Client: What is the target, and where does the binder sit?

Consultant: It is an SCP domain-containing protein from Basidiomycota, possibly just one domain of it. The site combines an exposed strand with nearby helices and loops. All structures and outcomes here are computed, with no experimental measurements behind them.

Client: The target sequence is: MRFQAILLYAFAVASAAVAAPTQEQEQGAFAASPNDYLGPHNTFRAKHGAKPLTWSNSLAASAQAWANRCQFQHSGTQGVGENLAAGTGNFTPAGAIKAWTDEASQYNPTNPVPSHFTQVVWKSTTQVGCAVASCSGIFDPKYGKANYYVCQYSPPGNVIGQFSANVQL

The starting 64-residue minibinder is: MKTLDKLVSEKDGVKITLKVKEKDGKLYVYINEYSKKGNLAMKKGMIAIVKNKKELKELIKKYQ

Predicted complex (target, then binder):
């Protein structure tokens, strides 16, 4: 084999290195990695008998587009579950998920009430995508800017009548 | 679109509101919570899905 074939092999490696300009994957100072959301979800789901979620780039893109509007309301995105959290100060991805999962202590299997916790652990939900935006206008300006978290889930959870099958304490 | 936007609970600085949107024969209940603590503020929102108005009434009672 001639050095030209080795050079083509080296170009393939160089092309792989060029193909890894990850600027789009690292775009935005507020773009947390999928694991910043997925890790806490799946750690908590394992404690509650639910299979790990997989990350959905399409749900995350949908969540980011909605979060960027800085309006604290549900997106109306068809066919998904949705958890929202906005907080002022140092409100992190882990903080948002903890605010949702802390609701576990209030869940009563004999009188189930939907919560952010029940969506997090919903057994039949398989995918999640989340995003964050730094927002003005969610709270009174005296509180400063808010970190606004949007997580979307597919299939949706919190279907009334399905809690015993989908939520394990 | 007619939405029910109703304060259903308020205790210790925590307000819970519900909005209801009908789509494709299902009732989507948007449940929002607003709270304050010192100089910090937080909102949370989630979705519940009910099949009919009977289930909606039962859900609302659980917050009252």
């Amino acid at each position: 084999m001639r050095f030209q074939a080795i050079l083509l092999y080296a170009f393939a490696v160089a092309s792989a290195a060029v193909a890894a300009p990850t600027q789009e994957q690292e775009q935005g100072a507020f773009a947390a990695s999928p694991n910043d959301y997925l890790g806490p979800h799946n750690t908590f789901r394992a404690k509650h008998g639910a299979k790990p979620l997989t990350w959905s780039n399409s749900l995350a893109a949908s969540a980011q587009a909605w979060a960027n509007r800085c309006q604290f309301q549900h997106s109306g995105t068809q066919g998904v579950g949705e958890n929202l959290a906005a907080g002022t100060g140092n409100f992190t991805p882990a903080g948002a998920i903890k605010a949702w999962t802390d609701e576990a202590s209030q869940y009563n299997p004999t009188n189930p009430v939907p919560s952010h916790f029940t969506q997090v652990v919903w057994k039949s939900t398989t995918q999640v995508g989340c995003a964050v935006a730094s927002c003005s206008g969610i709270f009174d300006p005296k509180y400063g800017k808010a970190n606004y978290y949007v997580c979307q889930y597919s299939p949706p959870g919190n279907v009334i009548g399905q809690f015993s099958a989908n939520v394990q304490l | 679109m007619k939405t029910l936007d109703k304060l259903v609970s308020e205790k210790d600085g925590v307000k819970i509101t519900l909005k209801v949107k009908e789509k494709d024969g299902k009732l989507y209940v948007y449940i929002n919570e607003y709270s304050k603590k010192g100089n910090l503020a937080m909102k949370k929102g989630m979705i519940a899905i009910v099949k009919n108005k009977k289930e909606l009434k039962e859900l609302i009672k659980k917050y009252q």

How do they meet?

Consultant: The binder's fourth strand runs across the site, pairing its backbone with target L84 and A86. Its third strand and its helix add contacts. Each variant is compared with the current lead, initially this design.

Client: What about K to S at position 43 with I to V at position 47?

Consultant: Binder K43 lies against target F72, I138 and F139 and hydrogen-bonds to the I138 backbone, while binder I47 contacts target H74 and E82. Computed binding goes down. Serine loses I138, whereas valine keeps its neighbours and adds a backbone bond to E82. Shorter side chains may fill the site less well, but their effects cannot be separated.

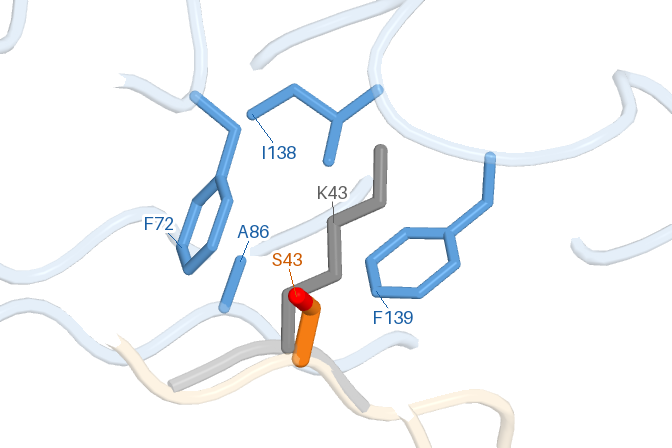
K to S at position 43 near target F72, I138 and F139, with the old side chain gray, the new one orange and target residues blue. Dashes in these pictures mark polar contacts in a single prediction; the text follows the consensus of the predictions, so the two can differ.

Client: And K to R at position 36?

Consultant: Binder K36, in the third strand, only grazes target Y143. Predicted affinity is essentially unchanged, so the starting design stays. Arginine keeps the charge and the same marginal contact.

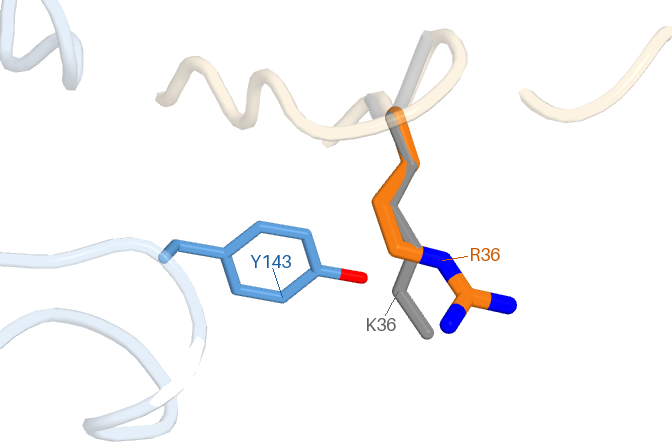
K to R at position 36, with target Y143.

Client: How does N to D at position 32 fare?

Consultant: Binder N32, on that same strand, brushes target F72 and H74. The variant ranks worse. Aspartate remains just as peripheral, and small contact gains elsewhere do not explain the result. A negative charge may be unwelcome beside these rings.

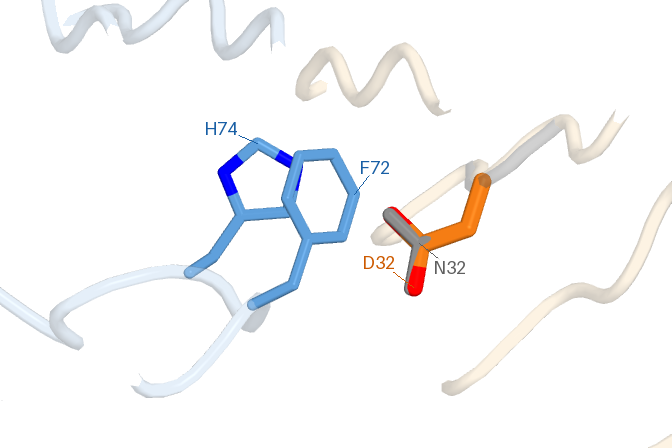
N to D at position 32, with target F72 and H74.

Client: Take A to I at position 41 with M to G at position 42.

Consultant: In the fourth strand, binder A41 bonds through its backbone to target T88 and contacts F139 and Y143. Binder M42 rests on target F91 and A99. The modelled interface deteriorates. Both replacements only skim the target, so lost hydrophobic contact is a plausible cause, though neither substitution is isolated.

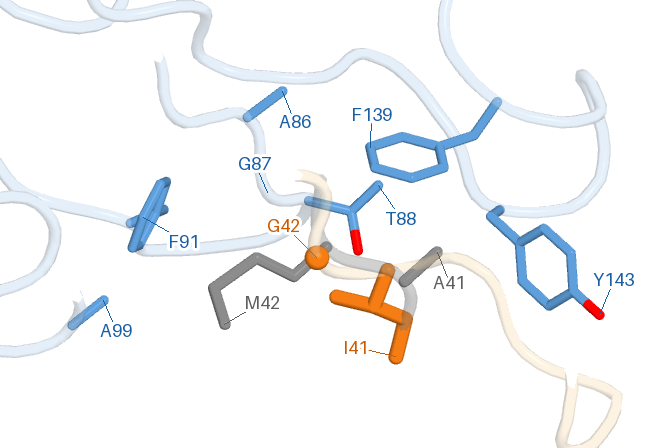
A to I at position 41 and M to G at position 42, with target T88, F91, A99, F139 and Y143.

Client: What does I to V at position 49 do?

Consultant: Binder I49 nestles against target P156 and V159, with backbone bonds to N158 and I160. Predicted affinity falls sharply. Valine keeps those bonds and V159 but no longer reaches P156, suggesting that isoleucine's extra carbon fills an important space.

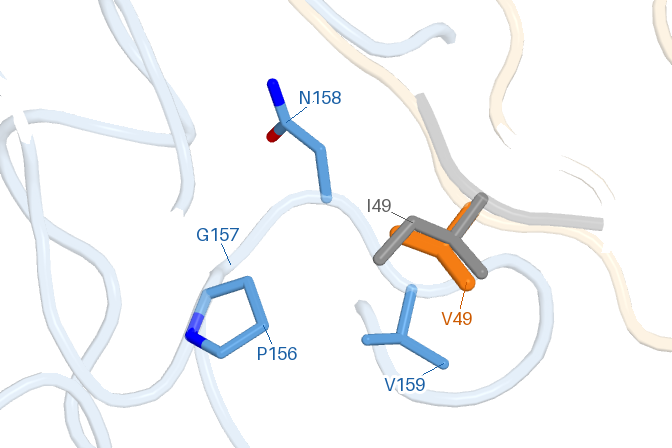
I to V at position 49, with target P156, N158 and V159.

Client: Suppose we combine M to W at position 42, K to V at position 43 and G to Y at position 45.

Consultant: Binder M42 and K43 cover the patches around target F91 and F139, and binder G45 makes backbone bonds to target L84 and H116. This is expected to be a much weaker binder. It has no reliable placement on the target. Tyrosine may not fit where glycine lay so close, but the other substitutions could contribute.

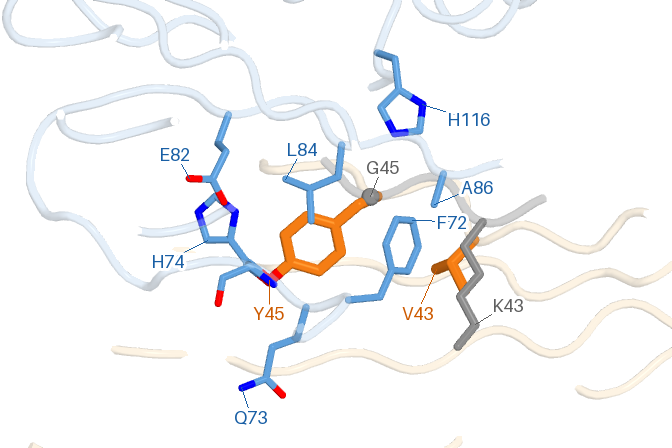
G to Y at position 45 and K to V at position 43, with target F72, H74, L84, A86 and H116.

Client: What happens with E to N at position 55?

Consultant: Binder E55, in the helix, leans on target I160. Computed binding drops. Asparagine makes no lasting target contact, probably because it is too short.

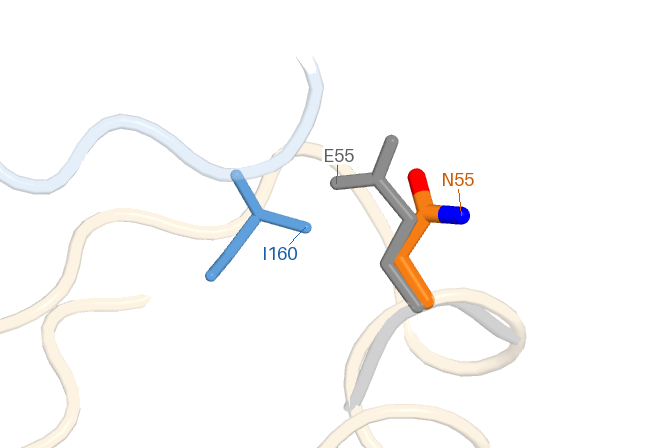
E to N at position 55, with target I160.

Client: How about D to S at position 24, G to H at position 45 and Y to W at position 63?

Consultant: Binder D24, in a loop, hydrogen-bonds to target Q78. G45 pairs with the target strand, and the binder's helical Y63 touches target V113. The variant ranks far worse, and its position on the target is uncertain. Both variants with a ring at position 45 behave this way, which suggests crowding without proving it.

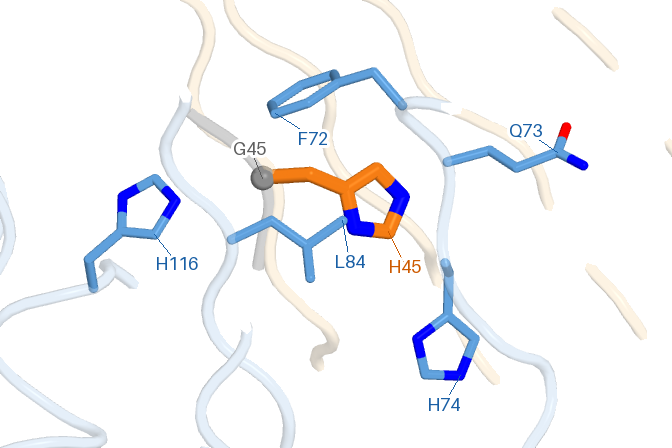
G to H at position 45, with target H74, L84 and H116.

Client: And K to R at position 23 with Y to E at position 63?

Consultant: Binder K23, in the second strand, lies along target Q78, and Y63 covers target V113. Predicted affinity falls, leaving the starting design as the current lead. Arginine adds a hydrogen bond to the target G76 backbone, but glutamate hardly reaches V113. Losing that nonpolar contact may outweigh the new bond.

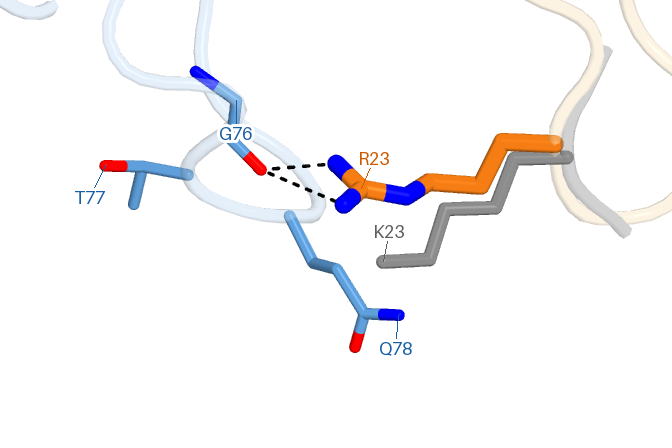
K to R at position 23, with target G76 and Q78.

Client: What about V to A at position 50 with E to Q at position 55?

Consultant: Binder V50 and E55 both touch target I160, from strand and helix respectively. The modelled interface improves, and this becomes the current lead. Alanine largely withdraws, while glutamine keeps the contact and hydrogen-bonds to the I160 backbone. Its amide can donate a bond that charged glutamate cannot, a plausible benefit, although alanine may also matter.

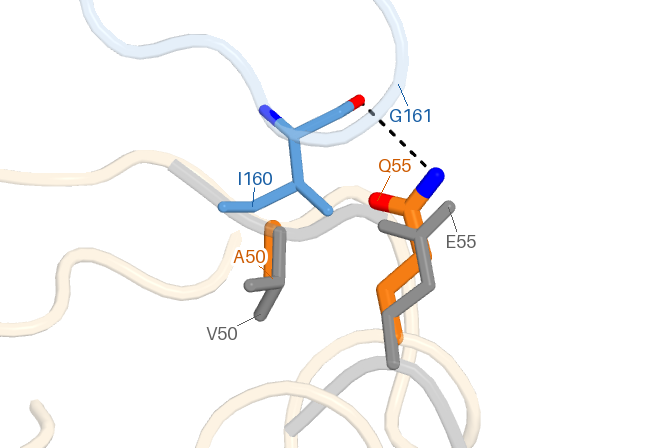
E to Q at position 55 and V to A at position 50, with target I160 and G161.

Client: Then Q to M at position 55?

Consultant: Binder Q55 offers target I160 both surface contact and that hydrogen bond. Computed binding goes down, so glutamine stays. Methionine keeps the contact but loses the bond, suggesting that this position benefits from a polar tip as well as reach.

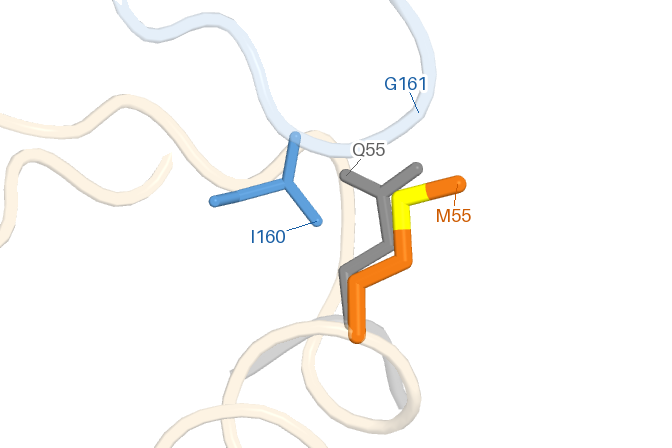
Q to M at position 55, with target I160 and G161.

Client: Consider Y to N at position 28 with K to Y at position 36.

Consultant: In the binder's third strand, Y28 has no persistent target contact and K36 skims target Y143. A weaker binder is expected. The new tyrosine settles against Y143 and N28 remains apart, but binder K23 loses its contact with target Q78, and binder Y34 with target F139. The binder's sheet may shift.

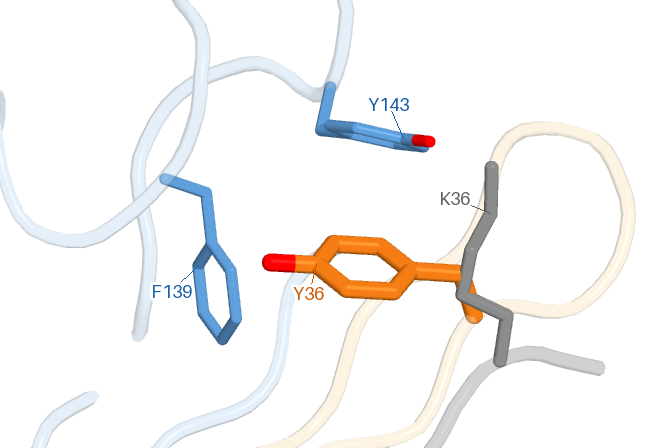
K to Y at position 36, with target F139 and Y143.

Client: What of S to D at position 35, M to F at position 42 and K to M at position 43?

Consultant: Binder S35 makes no regular target contact, M42 meets target F91 and A99, and K43 reaches target F72, I138 and F139. Predicted affinity falls steeply. D35 stays clear of the target and F42 keeps methionine's partners, but M43 loses I138 and binder Y34 loses F139. These contacts do not reveal which substitution is responsible.

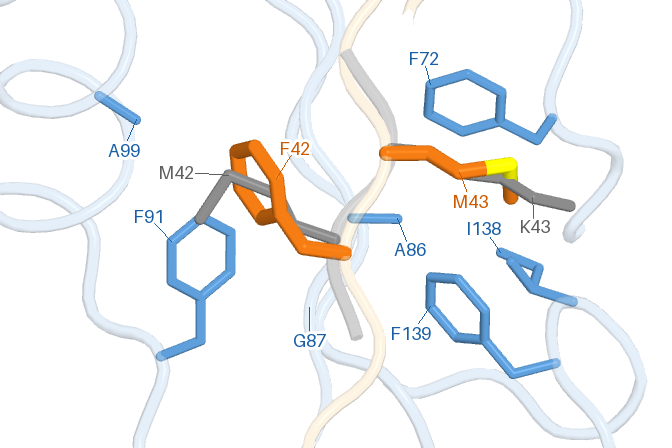
K to M at position 43 and M to F at position 42, with target F72, F91, A99, I138 and F139.

Client: And N to V at position 32, M to H at position 46 and K to Y at position 62?

Consultant: Binder N32 is at the fringe of target F72 and H74. Binder M46 lies over target P114, S115 and H116, while K62, in the helix, touches target V113 and bonds to the P112 backbone. Computed binding goes up, and all these substitutions enter the current lead. Valine sits against F72, histidine adds a hydrogen bond to the P114 backbone, and tyrosine keeps V113 but loses the P112 bond. Binder I31 also gains a backbone bond to target H74, and binder L59 reaches target I160. A closer overall fit seems likely, with no substitution individually credited.

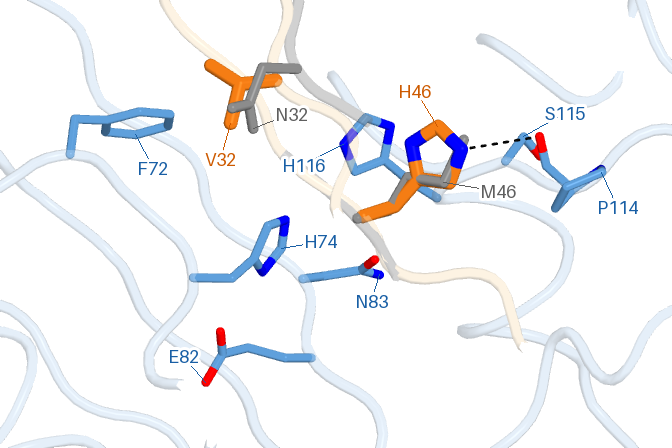
M to H at position 46 and N to V at position 32, with target F72, H74, P114, S115 and H116.

Client: What about K to M at position 43 alone?

Consultant: Binder K43 still contacts target F72, I138 and F139. The variant ranks about the same, so lysine stays. Methionine loses I138 but keeps both aromatic partners, suggesting that a long side chain matters more than charge. It also casts suspicion on D35 or F42 in the earlier combination, although the background differs.

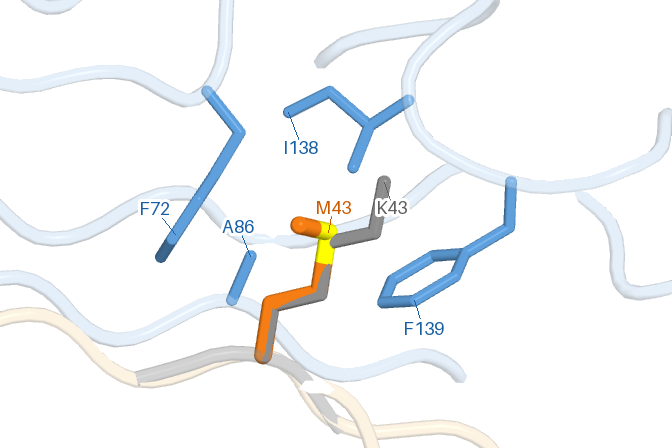
K to M at position 43, with target F72, I138 and F139.

Client: And A to P at position 41?

Consultant: Binder A41 contacts target F139 and Y143 and makes a backbone bond to T88. Predicted affinity rises, making this the current lead. Proline keeps both aromatic contacts but loses the T88 bond, and binder K43 no longer rests against I138. Binder K36 now hydrogen-bonds to Y143, which binder N39 also touches. Proline's rigidity may position the neighbouring loop favorably.

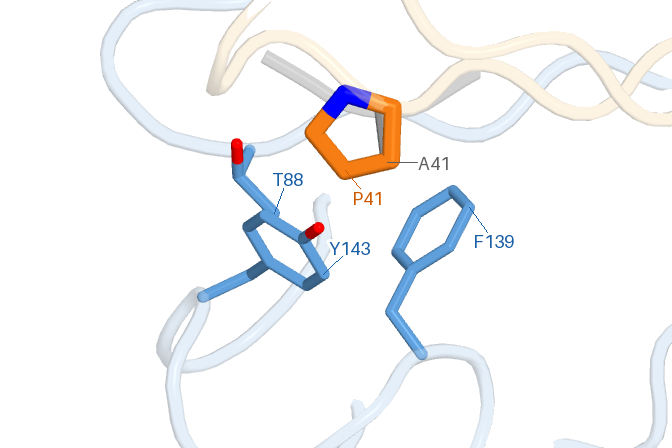
A to P at position 41, with target T88, F139 and Y143.

Client: Which design is best overall?

Consultant: That one, which carries V32, P41, H46, A50, Q55 and Y62. It ranks far better than the start and has a confidently predicted interface.

Its sequence is: MKTLDKLVSEKDGVKITLKVKEKDGKLYVYIVEYSKKGNLPMKKGHIAIAKNKKQLKELIKYYQ

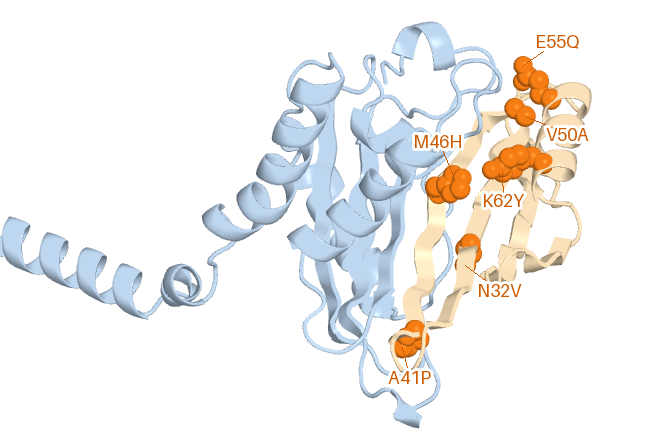
The final complex, with the target pale blue, the binder pale orange and side chains that differ from the start as orange spheres.

Client: So what does this target want from a binder?

Consultant: The predictions favor a strand that pairs with target L84 and A86 and covers the nonpolar patches alongside. On the binder, that means proline at 41 by target F139 and Y143, methionine at 42 by F91 and A99, a long side chain at 43, glycine at 45 and isoleucine at 49 to reach P156. Binder K44 forms a salt bridge with target E103, though no variant probes it.

Glutamine at binder position 55 suits the target's I160 backbone. V32, H46 and Y62 are favored as a group, and A50 only in company with Q55.

The predictions argue against valine at 49, asparagine or methionine at 55, and aspartate at 32. Rings at 45, glycine or aromatics at 42, and glutamate at 63 also look risky, though that evidence comes only from combined substitutions.